Researcher: The target is a bacterial DUF1330 domain-containing protein, with this sequence: MAAYLLGQVNIKDPTLWQQYVKAVGESLTPYKAKVLLRGQWHKQLVGSSQFEQSVVIEFGSGEQLESWFHSPTYQSLVPLRDKAAEVHISSYSN

The starting nanobody, numbered sequentially along its chain, is: QVQLVETGGGLVQPGGSLRLSCTASGFTFSKFFMTWYRQAPGKQRELVAVIDDDGVTTNYTDSVRGRFTISRDNTKNMVYLQMNSLKPEDTAVYYCNVLGDSSWGQGTQVTVSS

Predicted starting complex, target first:
């Protein structure tokens, strides 16, 4: 059963954010995760939102998503992530 | 192109100290988080320490916390690893790198043996 990570992002430091995005991409490879969307905010159609970017990453299962998120590799990036951007991360299942 | 040169390794007795240095060039050093990794024979390379771009925030793997200190000098494009209370299990080749980068220098050998 596939699982999806939704990231919502306001960038504070573009250079650190670029470093984070590259490092995350490499960290996803052993998990065979796919970035389905990396989008810029365009227009509010209903409701409200305060994030300038969204990202959707597909994992083969919720267990794989949680294993990646809690891995030493990803956790080492958390200080970089938090200095680079305001980020909300949630997971969803199909 | 990123270039990283590690120095300061050597042979030391248990309980001893070493200070590793890393000279970085080919990128805007002060804008990046930096790391030290190590690789023991037959083991995978493992993260040892991370330092943020300003040198304010650091983090360490549990096995070295309290014994090792990462620091940087952005005016000299240098990263350091002060290693105290060394143990035989700290024996490894040590590498510095930009956090998240997959390009590696030659590293510097640290051997802790009585």
């Amino acid at each position: 059963m596939a699982a999806y990570l939704l990231g919502q992002v306001n960038i504070k430091d573009p250079t650190l954010w670029q470093q984070y995005v590259k490092a995350v991409g490499e960290s996803l490879t052993p998990y065979k995760a796919k970035v389905l969307l990396r989008g810029q905010w365009h227009k509010q159609l209903v409701g409200s939102s305060q994030f300038e970017q969204s990202v959707v990453i597909e994992f083969g299962s919720g267990e794989q998503l949680e294993s990646w998120f809690h891995s030493p590799t990803y956790q080492s990036l958390v200080p970089l992530r938090d200095k680079a951007a305001e980020v909300h991360i949630s997971s969803y299942s199909n | 192109q990123v270039q990283l040169v590690e120095t300061g390794g050597g042979l030391v007795q248990p309980g001893g100290s070493l200070r590793l240095s890393c000279t970085a060039s080919g990128f805007t050093f002060s804008k990046f988080f930096m790391t030290w990794y190590r690789q023991a024979p037959g083991k995978q390379r493992e993260l040892v320490a991370v330092i943020d771009d300003d040198g304010v925030t650091t983090n360490y793997t549990d096995s070295v916390r309290g014994r090792f200190t990462i620091s940087r000098d952005n005016t000299k494009n240098m990263v350091y690893l002060q290693m105290n209370s060394l143990k035989p299990e700290d024996t490894a080749v040590y590498y510095c790198n930009v956090l998240g980068d997959s390009s590696w220098g030659q590293g510097t050998q640290v051997t802790v043996s009585s």

Modeller: All structures and binding outcomes here come from computed models rather than measurements.

Researcher: What does S102N do in the binder's CDR3?

Modeller: It ranks about the same as the starting design. Ser102 only grazes the target's Glu26, and the larger amide of asparagine does no more than that. The starting sequence remains the working design.

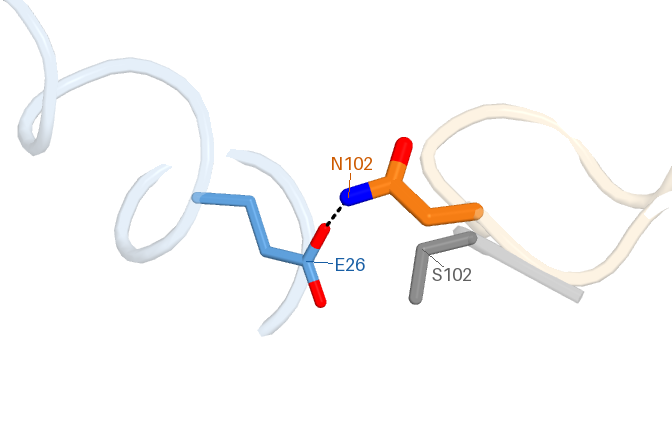
S102N beside the target's Glu26, with the old side chain in gray, the new one in orange and target residues in blue. In every panel, a dashed line is a polar contact in that particular model; the text goes by what most predictions agree on, which may be fewer bonds.

Researcher: And L99S, in the same loop?

Modeller: That candidate ranks far worse. Leu99 rests against the target's helical residues Leu77 and Leu80, while its backbone hydrogen-bonds to the target's Gln19. With serine, the model cannot place the binder reliably. Serine still has the backbone groups for that bond, so the likelier cause is losing the hydrophobic side chain that covers those leucines. Leu99 stays.

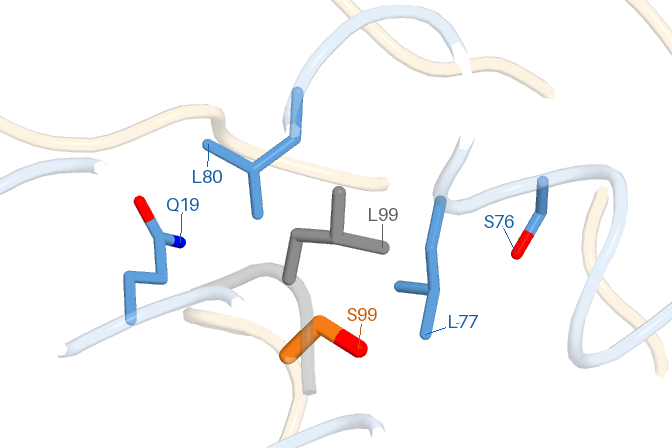
L99S laid onto the earlier design's pose, with the target's Gln19, Ser76, Leu77 and Leu80.

Researcher: How does F33Y fare in CDR1?

Modeller: It is predicted to bind far more weakly. Phe33 nestles among the target's Leu16, Pro79, Leu80 and Lys83, and makes a backbone hydrogen bond to Gln19. Tyrosine adds only a hydroxyl, yet no dependable binding arrangement emerges. That largely nonpolar patch may offer the hydroxyl neither room nor a partner, so Phe33 is kept.

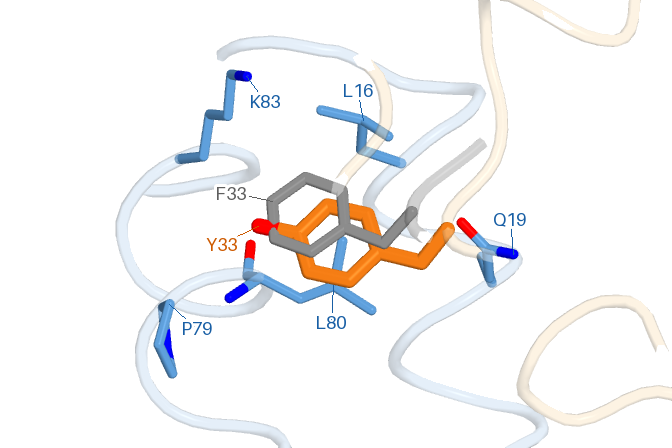
F33Y among the target's Leu16, Gln19, Pro79, Leu80 and Lys83.

Researcher: What about F33L?

Modeller: Predicted affinity falls sharply, and the substitution is dropped. Leucine is hydrophobic too, but the binder's position becomes uncertain. A shorter, branched side chain probably cannot span the target surface from Leu16 to Pro79 and Leu80 as the flat phenyl ring does.

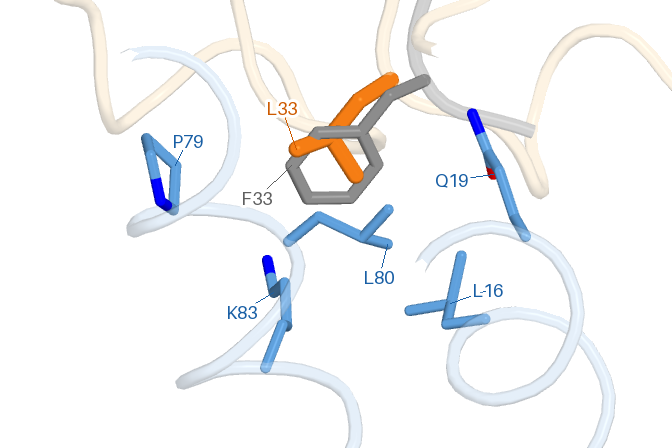
F33L with the target's Leu16, Gln19, Pro79, Leu80 and Lys83.

Researcher: What happens with S102E?

Modeller: The ranking is essentially unchanged. Where serine brushes the target's Glu26, glutamate lies against it, bringing negative charges close together. The added contact and the repulsion may offset each other, or this position may simply matter little. The working design keeps Ser102.

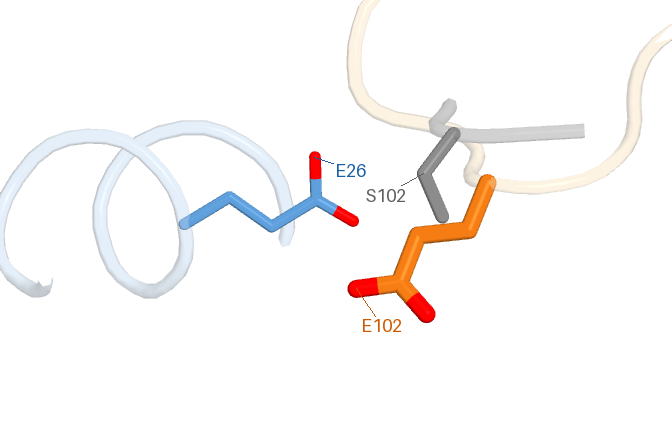
S102E next to the target's Glu26.

Researcher: How does the candidate with F33W compare?

Modeller: It ranks far worse, and is not carried forward. Tryptophan is aromatic, but the packing Phe33 makes against the target's Leu16, Pro79, Leu80 and Lys83 gives way to an unresolved arrangement. The indole may be too bulky. With the tyrosine and leucine results, this suggests a site that selects for shape as well as hydrophobicity.

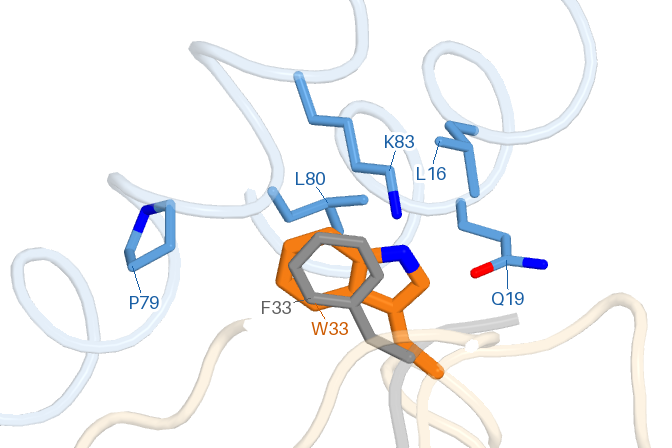
F33W shown with the target's Leu16, Gln19, Pro79, Leu80 and Lys83.

Researcher: Turning to CDR2, what does D52N do?

Modeller: It is predicted to weaken binding greatly. Asp52 forms a salt bridge with the target's Lys83, and with asparagine the model finds no convincing placement for the binder. Because the side chains are nearly the same size, the lost negative charge is the most plausible explanation. Asp52 stays.

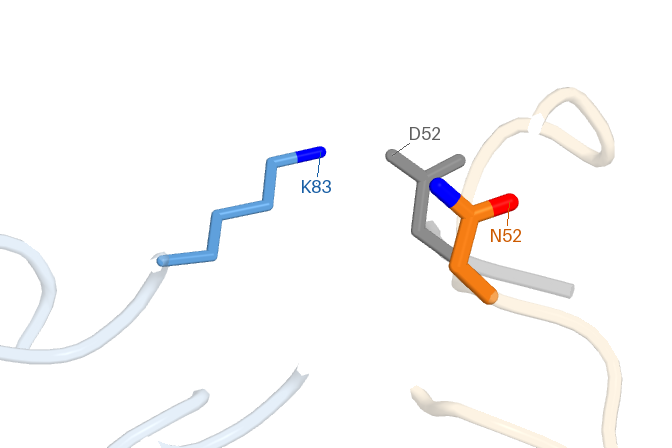
D52N beside the target's Lys83.

Researcher: And D54Y, a little further along?

Modeller: That candidate also ranks far worse. Asp54 likewise pairs with the target's Lys83, and with tyrosine the modelled complex becomes unreliable. The substitution removes a charge and adds a large ring at once, so either could be responsible. The working design retains Asp54.

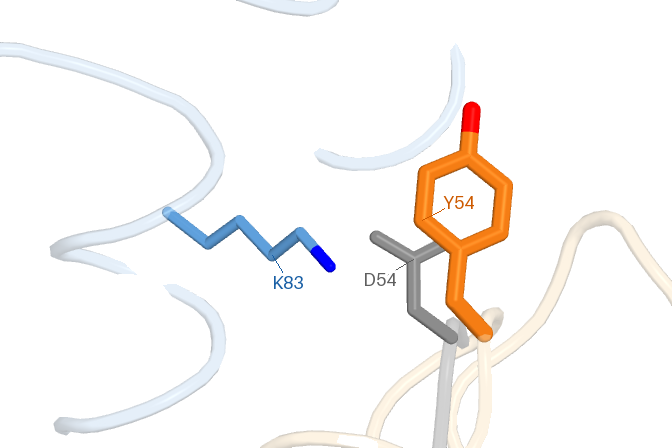
D54Y beside the target's Lys83.

Researcher: What is the effect of G100I in CDR3?

Modeller: Predicted affinity falls steeply, so the glycine is kept. Gly100 only skims the target's helical Ala23 and Glu26, and with isoleucine the binder has no well-defined position. Those slight contacts don't explain so large a loss. A hydrophobic side chain that branches close to the backbone might crowd the helix or strain the loop.

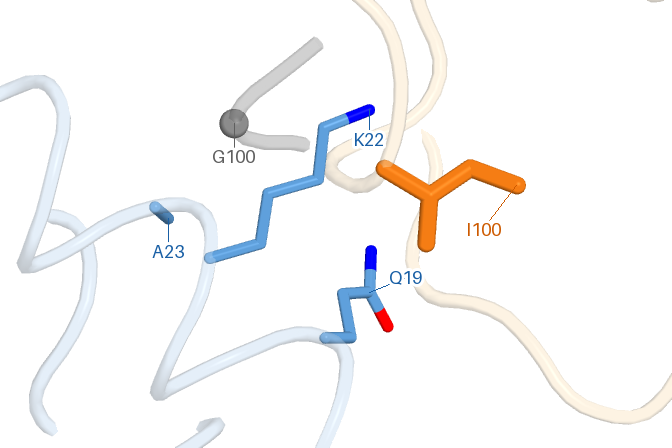
G100I laid onto the earlier design's pose, near the target's Gln19, Lys22 and Ala23.

Researcher: How does S102Y do?

Modeller: It ranks level with the working design. Tyrosine turns serine's glancing contact with the target's Glu26 into real packing, with no evident benefit. An amide, an acid and an aromatic ring all make little difference here, which suggests a tolerant position at the rim of the interface. Ser102 remains.

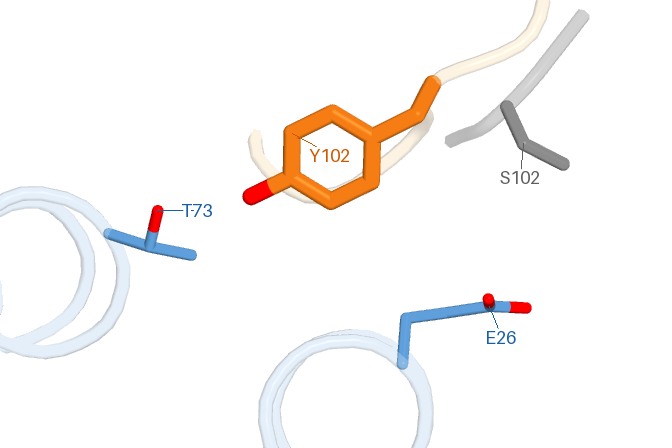
S102Y with the target's Glu26 and Thr73.

Researcher: What about G100K?

Modeller: The candidate is predicted to bind much more weakly and is set aside. In place of glycine's light contact with the target's Ala23 and Glu26, there is no trustworthy complex to inspect. Lysine could in principle pair with Glu26, but the target's Lys22 is also nearby. Repulsion from that lysine, or the length of the new side chain, may be the difficulty.

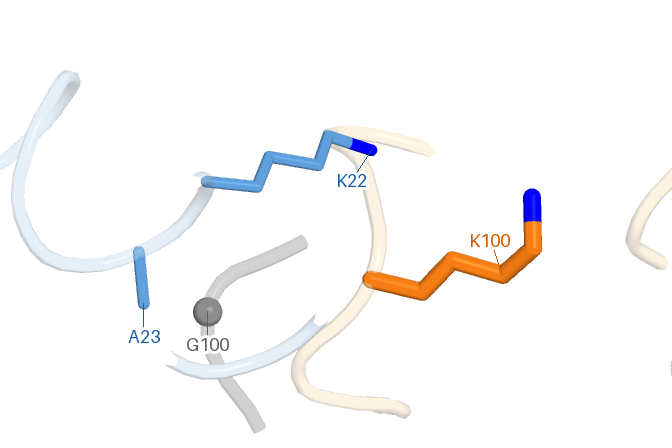
G100K laid onto the earlier design's pose, near the target's Lys22 and Ala23.

Researcher: What does F33Q give in CDR1?

Modeller: It ranks far worse, so Phe33 stays. Glutamine replaces the ring lying against the target's Leu16, Pro79 and Leu80 with a flexible polar chain, and the model no longer settles on a binding mode. An amide is costly to bury without hydrogen-bond partners, and it probably makes a poor cover for this patch.

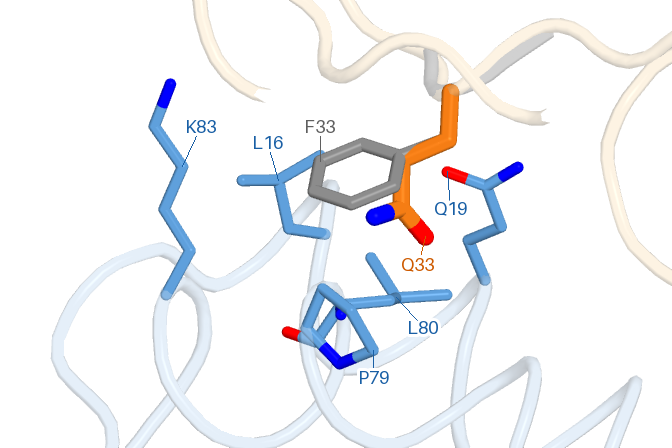
F33Q laid onto the earlier design's pose, with the target's Leu16, Gln19, Pro79, Leu80 and Lys83.

Researcher: And V98N in CDR3?

Modeller: It is predicted to weaken binding severely. Val98 makes only marginal contact with the target's Gln19, yet asparagine leaves the binder's placement in doubt. The contacts don't account for this. Valine may help shape the base of the loop and position the neighbouring Leu99, and it is retained.

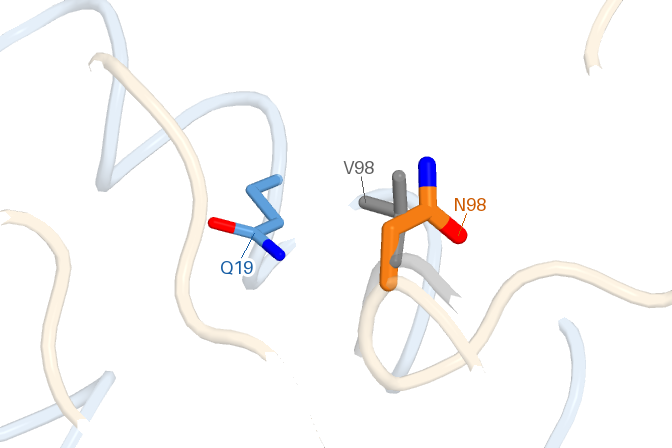
V98N near the target's Gln19.

Researcher: What happens with F32Y in CDR1?

Modeller: This candidate ranks better and becomes the working design. Phe32 lies against the target's helical Thr15 and Gln19, and Tyr32 does the same. No new hydrogen bond appears, so the contacts leave the gain unexplained. These neighbours are more polar than those around the binder's Phe33, which may be why a hydroxyl suits this ring and not that one.

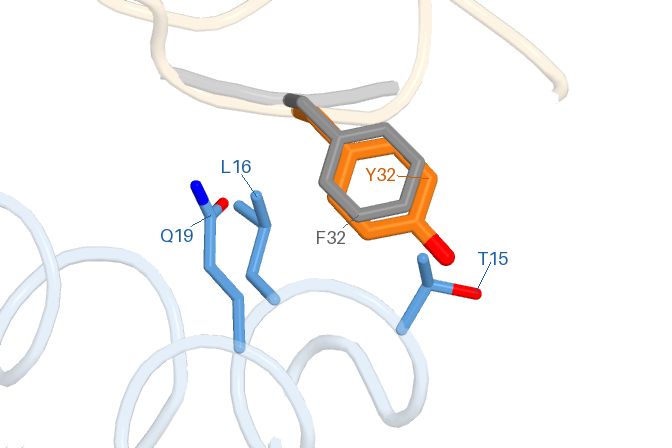
F32Y with the target's Thr15, Leu16 and Gln19.

Researcher: With Tyr32 in place, how does K31L fare?

Modeller: Predicted affinity falls. Lysine and leucine both rest on the target's Thr15, and the candidate even gains a contact between the binder's framework Leu47 and the target's Ser76. Nothing in those contacts explains the decline, though a charged tip may suit the surroundings better than a wholly nonpolar one. The working design keeps Lys31 alongside Tyr32.

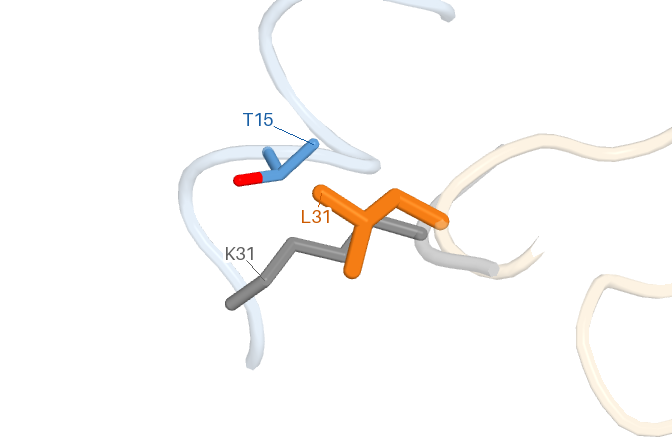
K31L beside the target's Thr15.

Researcher: What does D53N do in CDR2?

Modeller: Predicted affinity stays about the same. Asp53 packs against the target's Leu16 and forms a salt bridge with Lys83, but also sits near the negative Asp13 in a target loop. Asparagine keeps the packing, hydrogen-bonds to Lys83 and removes the like-charge pairing. Less attraction and less repulsion may roughly cancel, a contrast with the same substitution at the binder's Asp52. Asp53 stays.

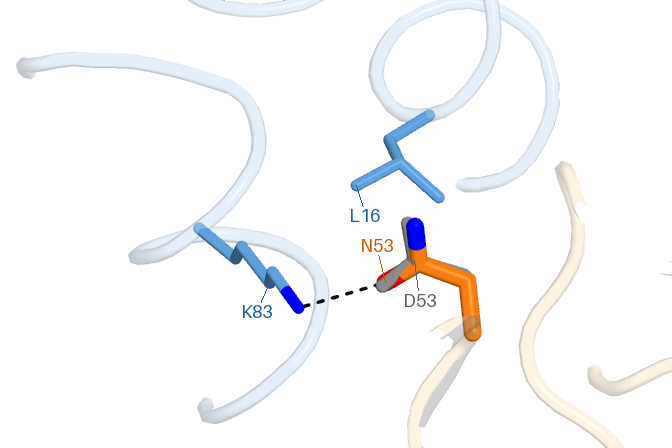
D53N with the target's Leu16 and Lys83.

Researcher: And G100D in CDR3?

Modeller: It is predicted to strengthen binding, and joins Tyr32 in the working design. Gly100 only brushes the target's Lys22, Ala23 and Glu26. Aspartate packs against Lys22 and forms a salt bridge with it, although it also comes close to the negative Glu26.

The loop's other contacts shift too. The binder's Asp101 gives up its own salt bridge to Lys22 and gains a backbone hydrogen bond to Glu26. The backbone bond to the target's Gln19 passes from Leu99 to Val98, and Leu99 now packs against Gln19 while losing Leu80. The gain may therefore reflect the whole rearrangement. Given the isoleucine and lysine results, a short acidic side chain seems to be what suits this spot beside Lys22.

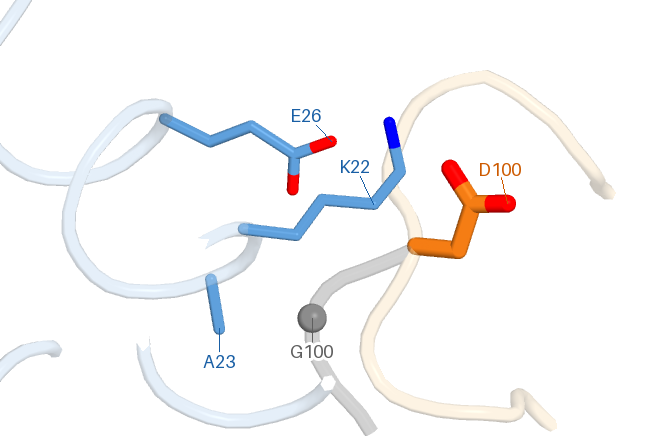
G100D with the target's Lys22, Ala23 and Glu26.

Researcher: Which design is best overall?

Modeller: The one carrying F32Y/G100D. It ranks far better than the starting design, and its interface is predicted with moderate confidence. Its sequence is: QVQLVETGGGLVQPGGSLRLSCTASGFTFSKYFMTWYRQAPGKQRELVAVIDDDGVTTNYTDSVRGRFTISRDNTKNMVYLQMNSLKPEDTAVYYCNVLDDSSWGQGTQVTVSS

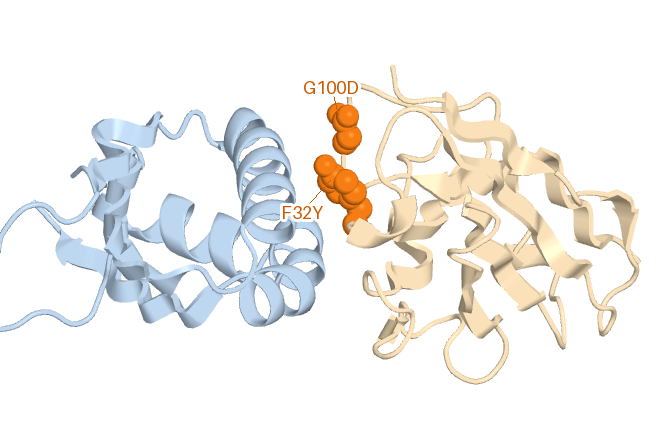
The whole final complex, with the target in pale blue, the binder in pale orange and the side chains that differ from the start as orange spheres.

Researcher: What does this target want from a binder?

Modeller: The predictions favor closely fitted hydrophobic packing on a mostly helical surface, with acidic side chains facing its lysines. The binder's Phe33 covers the target's Leu16, Pro79 and Leu80, and no smaller, larger or more polar replacement tried is tolerated. The binder's Leu99 supplies hydrophobic contact with Leu77, while Val98 and Phe33 make backbone hydrogen bonds to the target's Gln19. Against the target's Thr15, the models prefer the binder's Tyr32 to phenylalanine and Lys31 to leucine.

For the target's Lys83, they favor keeping the binder's Asp52 and Asp54, whereas position 53 can be aspartate or asparagine. For the target's Lys22, they favor aspartate at binder position 100. Binder position 102 accepts varied side chains with little change.

The substitutions to avoid, by these predictions, are replacing Phe33, making Val98 or Leu99 polar, removing the acid at 52 or 54, and putting isoleucine or lysine at 100.